Interviewer: The target is an MmcQ/YjbR family DNA-binding protein: MTKDEVDALIMALPGAEHSTAYGQPCWRIAGKFLTRLRAEDDSLALDVGSIERRDMLVEVDPEVFHITDHYRPYAYALIRIERVDPDWLKAELASRWRKVALAKLRKAHPEMAEAG

The starting binder is an antibody Fv: VH: DVQLQESGPSLVKPSQTLSLTCSVTGDTIRIELVSWIRKFPGNRLEYMGYVYDNGAVYYNPSLKSRISITRDTSKNQYYLDLNSVTTEDTATYYCANEEGDYWGQGTLVTVSA VL: DIVLTQSPATLSVTPGNSVSLSCRASQSVLKYLHWYQQKSHESPRLLIKFGSRLASGIPSRFSGSGSGTDFTLSINSVETEDFGMYFCQQLLYQPRTFGGGTKLEIK

Folding the sequences together gives this model.
């Protein structure tokens, strides 16, 4: 996927907004951090739910998923956007949205909240 | 209601260190990051770098390690040091917050023998 | 570094008319582009965030559009206080960079 395609995919989520965190570009859901694009390697840094799942993703598909030593204690996977399947990423972002979005936003978008 | 103000010398000699202070007053909890930006004669703006409230920094590579940006959280002050200045460092220096909606009024620093 | 090219360099306008200012990036910056106004002897004033989001306290006659490489700042019915310099800034790539500016002046 290109950067523009990733941006369009993220911005389709309810409450998505462009923002910054620690002086770097990111996306938020109604003020809550969602993900950021790493300029170094064009990877999304995304919380995938658990360290165990992150390790499985990296083991099964290292062309798409990786980590650096900095991320080892966290449930983040680094996702190479030019290699990732768009349908997988769309589903993963929706799953992360359900965890990040506050109750008011989830009530306003029940179709998104229930897809999990 | 956040106010930023730059202070420091208006004249610095070549090869010396330019040292500026950005003082933040008012609702200081809204300031998580302070940036330094300079405007050269001829209206060219350069982003110099920033310091985040936990001490993390970013420096523009064009300044080649001549730059240091620090903070004193107890005083709500942010500092710019630029080493080994030349006449090409003559500019108006600004501090600003991360969003860019609060800027100091700017201070002109002239580098001259 | 990302180069931002602003055009025109100078734009003369009669108050009450509408104008558009251009900012073109050397590669895509997505929506990570801000617009600033700077009048003589003043600090920059943030107008537009992230391509199209109006900054707090900015009149609705200002608007921004575009994404990727081509961005436009529009001023509907220019007022006399709007004359001055306008700069775009990208914040997707480090270092953040500014355009060379457009001077808006009275015709």
């Amino acid at each position: 996927m290109t950067k523009d395609e990733v941006d369009a995919l993220i911005m389709a989520l309810p409450g998505a907004e462009h923002s910054t965190a620690y002086g770097q570009p990111c996306w938020r859901i109604a003020g809550k951090f969602l993900t950021r694009l790493r300029a170094e390697d064009d990877s999304l840094a995304l919380d995938v739910g658990s360290i165990e799942r992150r390790d499985m993703l990296v083991e099964v598909d290292p062309e798409v998923f990786h980590i650096t030593d900095h991320y080892r204690p966290y449930a983040y996977a680094l996702i190479r956007i030019e290699r990732v399947d768009p349908d997988w990423l769309k589903a993963e972002l929706a799953s992360r949205w359900r965890k990040v979005a506050l109750a008011k936003l989830r009530k306003a978008h029940p179709e998104m909240a229930e897809a999990g | 209601d956040v106010q930023l103000q730059e202070s420091g010398p208006s004249l610095v000699k070549p090869s010396q260190t330019l040292s500026l202070t950005c003082s933040v007053t008012g609702d200081t909890i809204r300031i998580e990051l302070v940036s330094w930006i300079r405007k050269f004669p001829g209206n060219r703006l350069e982003y110099m770098g920033y310091v985040y409230d936990n001490g993390a920094v970013y420096y523009n590579p064009s300044l080649k390690s001549r730059i240091s940006i620090t903070r004193d959280t107890s005083k709500n002050q942010y500092y710019l040091d630029l080493n080994s200045v030349t006449t090409e460092d003559t500019a108006t220096y600004y501090c600003a917050n991360e969003e860019g909606d609060y800027w100091g009024q700017g201070t002109l620093v002239t580098v001259s023998a | 570094d990302i180069v931002l090219t602003q055009s025109p360099a100078t734009l003369s306008v009669t108050p009450g008319n509408s104008v558009s200012l251009s900012c073109r990036a050397s590669q895509s910056v997505l929506k990570y582009l801000h617009w600033y106004q700077q009048k003589s002897h003043e600090s920059p004033r943030l107008l537009i965030k992230f391509g199209s989001r109006l900054a707090s306290g900015i009149p609705s006659r200002f608007s921004g559009s575009g994404s990727g490489t081509d961005f436009t700042l529009s001023i509907n019915s220019v007022e006399t206080e709007d004359f001055g310099m306008y700069f775009c800034q990208q914040l997707l790539y480090q270092p953040r960079t500014f355009g060379g500016g457009t001077k808006l002046e009275i015709k």

Where do they meet?

Designer: On the target's strands and loop from His18 to Trp27, and its helical Lys3, Asp4 and Asp7. HC and LC mark the antibody's heavy and light chains, each numbered sequentially; unmarked residues are the target's. Every structure and binding verdict here is computed, not measured.

Interviewer: LC Leu30 touches Lys3, Asp4, Asp7 and Trp27; LC Tyr32 touches His18 and Pro25 and hydrogen-bonds to Cys26's backbone. Does LC Leu30 to Asp with LC Tyr32 to Phe strengthen binding?

Designer: No, predicted binding gets far weaker, with no reliable pose. Burying a carboxylate near two aspartates could hurt, as could losing the hydroxyl.

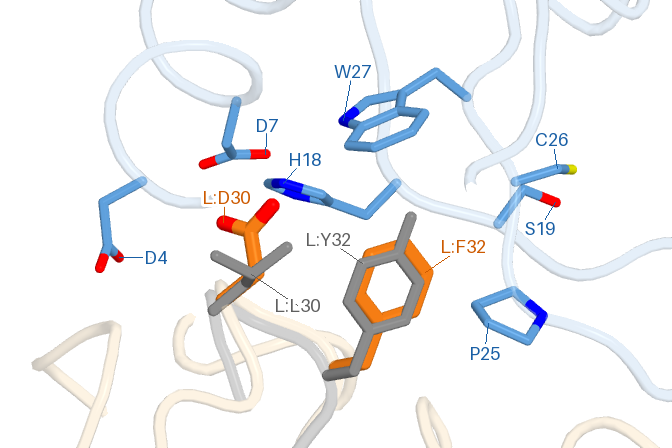
LC Leu30 to Asp and LC Tyr32 to Phe, overlaid on the parent's pose, with old side chains gray, new ones orange, and target residues including Asp4, Asp7 and Cys26 blue. Here and below, any dashes link polar atoms that lie close in one sampled model; the text follows the consensus of the predictions, so the two can differ.

Interviewer: LC Leu91 grazes Thr20 and Pro25. Does LC Leu91 to Tyr enhance affinity?

Designer: No, modelled affinity is diminished. The tyrosine rests against Thr20, and hydrogen bonds form elsewhere, but LC Arg53 and LC Gln94 lose theirs to the target's backbone. The bulk may shift the fit.

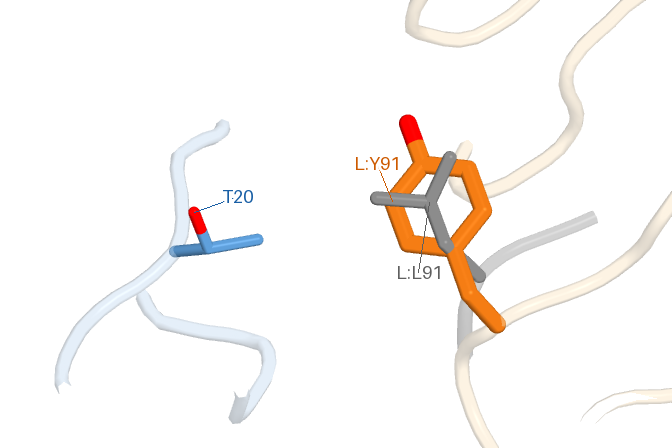
LC Leu91 to Tyr, with Thr20.

Interviewer: LC Ser28 hydrogen-bonds to Asp4. Is LC Ser28 to Arg stronger, weaker or unchanged?

Designer: Essentially unchanged, by prediction, so the parent stays. Arginine forms a salt bridge with Asp4, perhaps offset by the cost of immobilizing a long side chain.

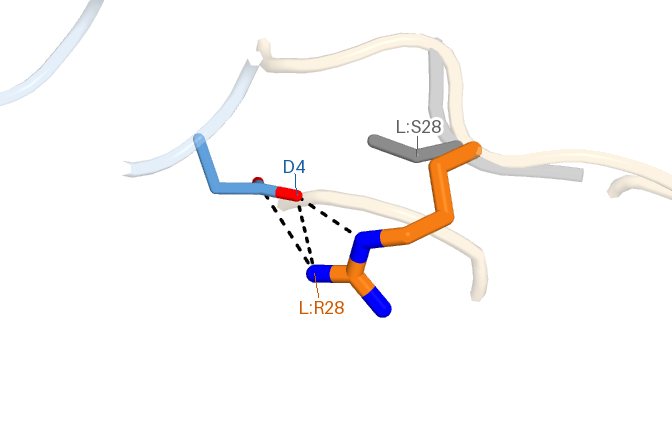
LC Ser28 to Arg, with Asp4.

Interviewer: LC Leu92 lies against Pro25. Is LC Leu92 to Ile better, worse or a tie?

Designer: Worse, as computed. Isoleucine still meets Pro25, so the contacts don't explain the loss.

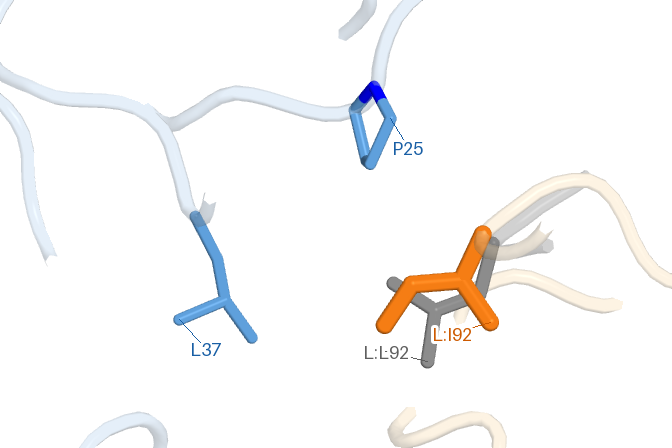
LC Leu92 to Ile, with Pro25 and Leu37.

Interviewer: LC Ser28 bonds to Asp4, and LC Tyr32 to Cys26's backbone. Does LC Ser28 to His with LC Tyr32 to Met improve binding?

Designer: No, predicted binding declines sharply, and the pose is uncertain. Losing the ring against His18 and Pro25 is a plausible cause, though neither substitution is isolated.

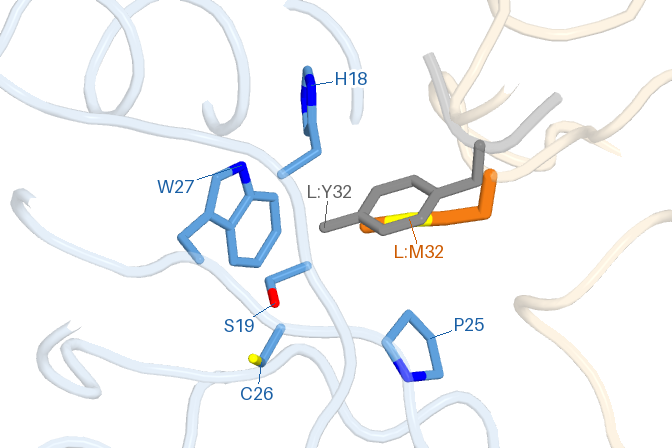
LC Tyr32 to Met, with His18, Pro25 and Cys26.

Interviewer: HC Glu98 hydrogen-bonds to Thr20 and Gly23's backbone. Does HC Glu98 to Arg strengthen the hold?

Designer: No, the modelled hold gets much weaker, with no dependable placement. Arginine's longer, positive side chain probably cannot replace glutamate as a hydrogen-bond acceptor.

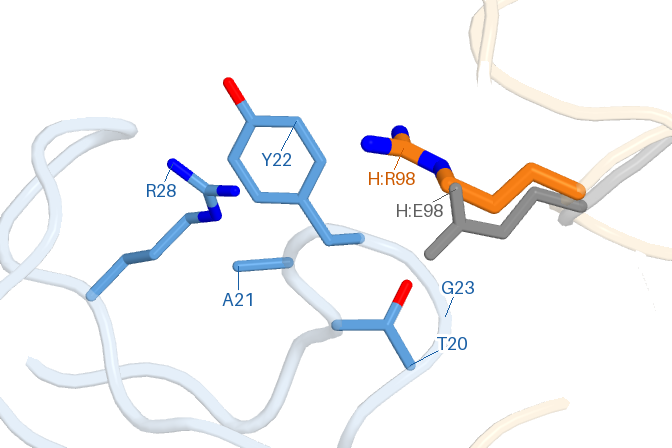
HC Glu98 to Arg, with Thr20, Gly23 and Arg28.

Interviewer: LC Tyr32 meets His18, Pro25 and Cys26. Does LC Tyr32 to Trp enhance affinity?

Designer: Yes, predicted affinity is enhanced, and this mutant becomes the parent. Tryptophan covers His18, Pro25, Cys26 and Trp27 and hydrogen-bonds to Ser19's backbone. Its broader ring likely fills this patch better, outweighing LC Ser28's lost bond to Asp4.

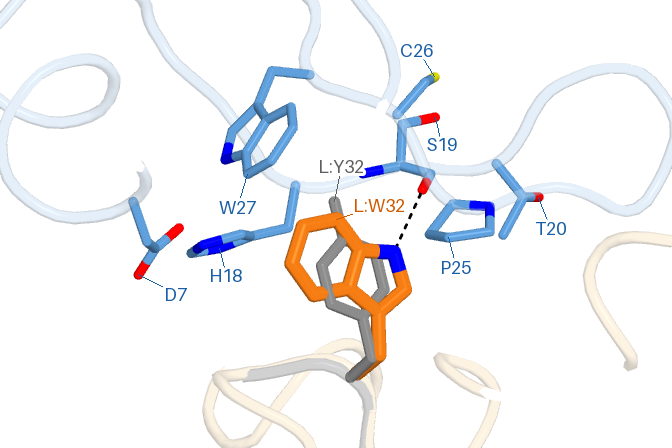
LC Tyr32 to Trp, with His18, Ser19, Pro25 and Trp27.

Interviewer: HC Leu33 brushes Tyr22 and Gly23; HC Tyr52 touches Tyr22 and bonds to its backbone. Is HC Leu33 to Ile with HC Tyr52 to Phe stronger, weaker or unchanged?

Designer: No real change is predicted, and neither is kept. Both new side chains contact Tyr22, so added packing may balance the lost hydrogen bond.

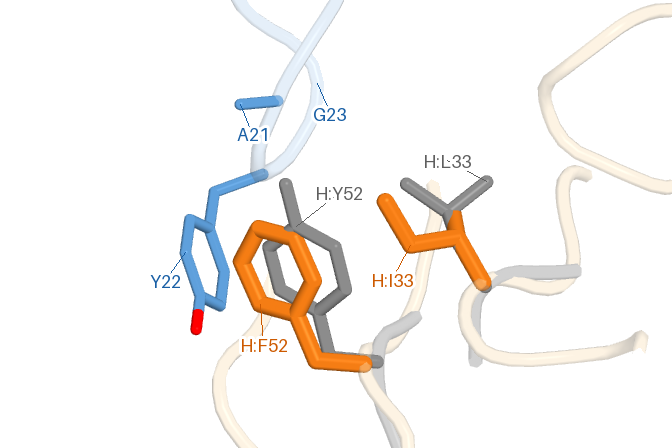
HC Leu33 to Ile and HC Tyr52 to Phe, with Tyr22 and Gly23.

Interviewer: HC Tyr50 covers Gly23; LC Phe50 covers His18 and Ser19. Is HC Tyr50 to Leu with LC Phe50 to Tyr better, worse or a tie?

Designer: Worse, in the model. The new tyrosine adds hydrogen bonds to Thr20, but the leucine hardly reaches Gly23. Losing a flat ring against glycine may cost more than those bonds return.

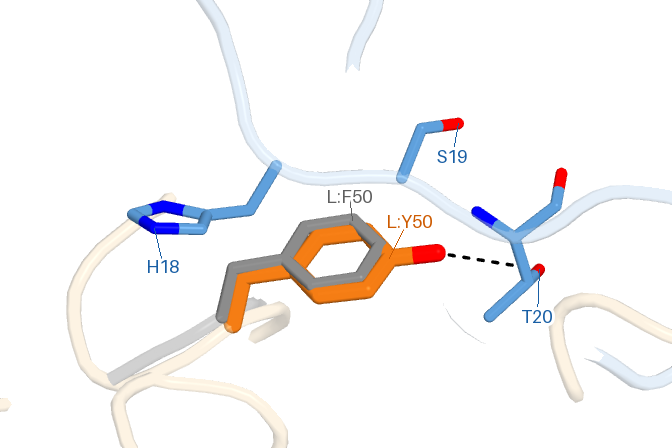
LC Phe50 to Tyr, with His18, Ser19 and Thr20.

Interviewer: LC Leu30 now touches Lys3 and Asp4, and LC Tyr93 hydrogen-bonds to Lys3. Does LC Leu30 to Phe with LC Tyr93 to Phe improve binding?

Designer: No, computed binding declines steeply. LC Phe30 meets Lys3, Asp4 and Asp7, while LC Phe93 contacts Ala39 and loses the Lys3 bond. Crowding at the helix or the missing hydroxyl could be responsible.

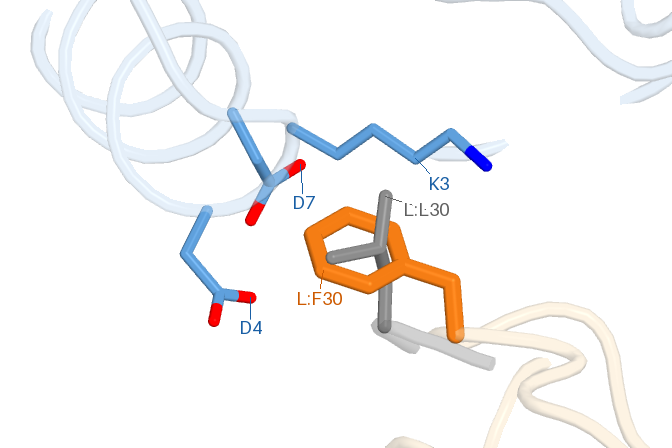
LC Leu30 to Phe, with Lys3, Asp4 and Asp7.

Interviewer: HC Gly100 makes no lasting contact; LC Lys31 leans on His18. Does HC Gly100 to Asn with LC Lys31 to Gly strengthen binding?

Designer: Yes, predicted binding strengthens, making this the parent. The asparagine has no stable contact either, and the glycine only skims His18. HC Glu99 engages Thr20 and LC Ser28 regains Asp4, while HC Glu98 loses its bonds. The benefit looks indirect, perhaps through loop shape, and could come from either substitution.

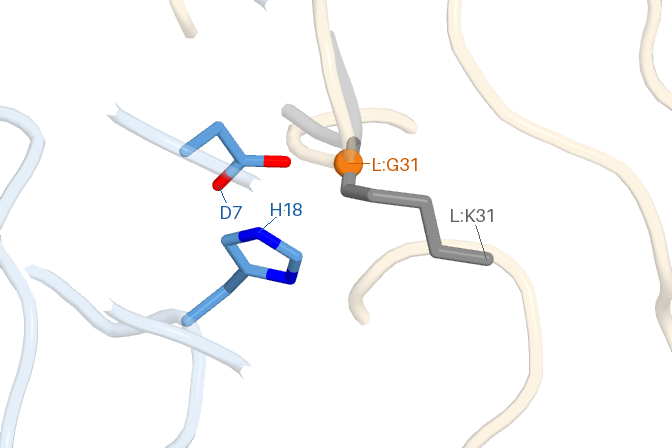
LC Lys31 to Gly, with Asp7 and His18.

Interviewer: LC Gly31 skims His18, and LC Leu91 skims Pro25. Does LC Gly31 to Glu with LC Leu91 to Ile enhance affinity?

Designer: No, expected affinity is greatly diminished. Glutamate hydrogen-bonds to His18 and isoleucine remains marginal, but HC Tyr52 and HC Glu99 lose bonds to Tyr22 and Thr20. Either substitution might disturb the wider fit.

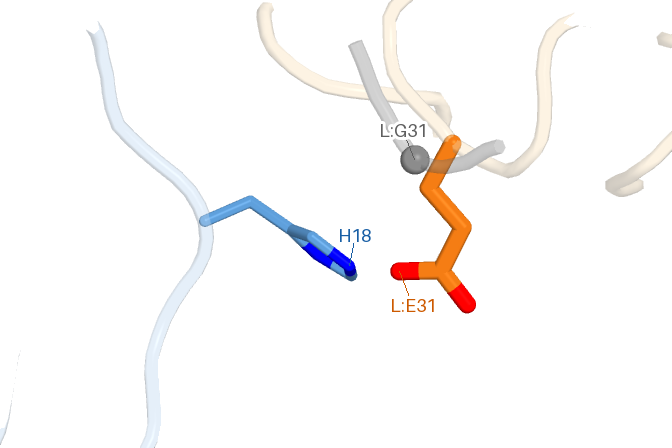
LC Gly31 to Glu, with His18.

Interviewer: LC Leu30 meets Lys3, Asp4 and Asp7; LC Trp32 spans the strands. Is LC Leu30 to Tyr with LC Trp32 to Leu stronger, weaker or unchanged?

Designer: Much weaker, by prediction. Tyrosine hydrogen-bonds to Asp4, but leucine keeps only His18 and Pro25, giving up Ser19, Cys26 and Trp27. That smaller footprint probably contributes, as may the bulk at the helix.

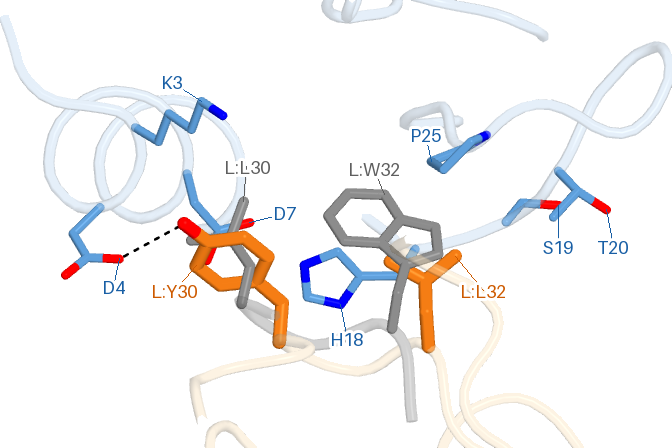
LC Leu30 to Tyr and LC Trp32 to Leu, with Asp4, His18 and Pro25.

Interviewer: HC Leu33 grazes Gly23; LC Arg53 forms a salt bridge with Glu17. Is HC Leu33 to Ala with LC Arg53 to Gly better, worse or a tie?

Designer: Worse, as modelled. Neither replacement maintains contact, and HC Glu99 releases Thr20. The lost salt bridge is a likely factor, though not isolated.

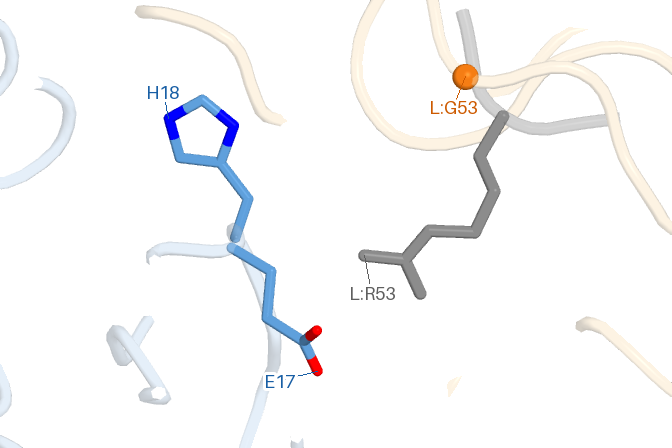
LC Arg53 to Gly, with Glu17 and His18.

Interviewer: LC Leu30 sits against Lys3, Asp4 and Asp7, and LC Leu92 against Pro25. Does LC Leu30 to Val with LC Leu92 to Phe improve binding?

Designer: Yes, predicted binding improves, and both are kept. Valine retains Lys3 and Asp7, while phenylalanine reaches Lys3, Pro25 and Leu37. The smaller residue may leave room for the ring, but the credit belongs to the pair.

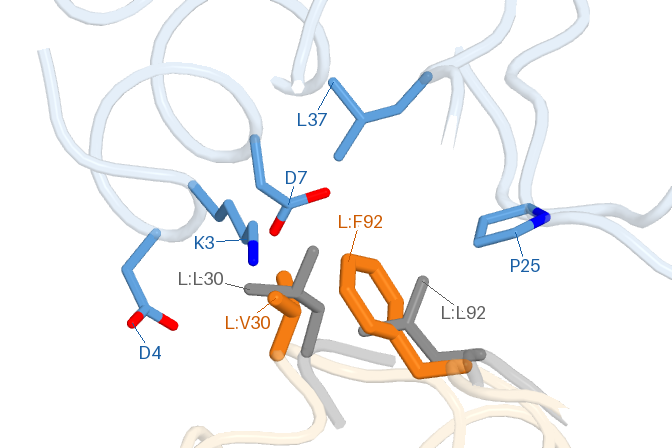
LC Leu30 to Val and LC Leu92 to Phe, with Lys3, Pro25 and Leu37.

Interviewer: Which design is best overall?

Designer: That mutant, combining LC Leu30 to Val, LC Lys31 to Gly, LC Tyr32 to Trp, LC Leu92 to Phe and HC Gly100 to Asn. It has a confidently modelled interface and is predicted to bind far better than the start: VH: DVQLQESGPSLVKPSQTLSLTCSVTGDTIRIELVSWIRKFPGNRLEYMGYVYDNGAVYYNPSLKSRISITRDTSKNQYYLDLNSVTTEDTATYYCANEENDYWGQGTLVTVSA VL: DIVLTQSPATLSVTPGNSVSLSCRASQSVVGWLHWYQQKSHESPRLLIKFGSRLASGIPSRFSGSGSGTDFTLSINSVETEDFGMYFCQQLFYQPRTFGGGTKLEIK

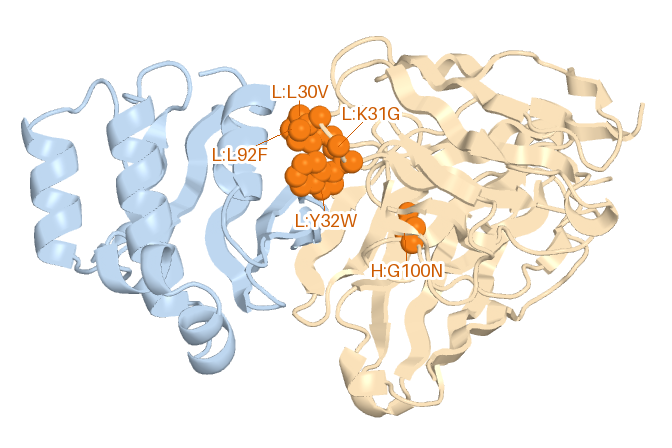
The whole final complex, target pale blue and binder pale orange, with substituted side chains as orange spheres.

Interviewer: What does this target want from a binder?

Designer: The predictions most clearly favor LC Trp32, a broad aromatic with a hydrogen-bond donor, over His18 and Pro25. They also favor two pairs: compact LC Val30 with aromatic LC Phe92 near Lys3, and LC Gly31 with HC Asn100.

In the best model, acidic HC Glu98 and HC Glu99 hydrogen-bond around Thr20, the rings of HC Tyr50 and HC Tyr52 cover Gly23 and Tyr22, and LC Phe50 covers His18 and Ser19. Polar LC Ser28 and LC Tyr93 bond to the helix.

The predictions disfavor HC Arg98, LC Tyr91 and LC Ile92. With less certainty, since these come in pairs, they disfavor acidic or aromatic residues at LC position 30 and smaller, purely hydrophobic ones at LC position 32. An added hydrogen bond or salt bridge does not by itself ensure better predicted binding.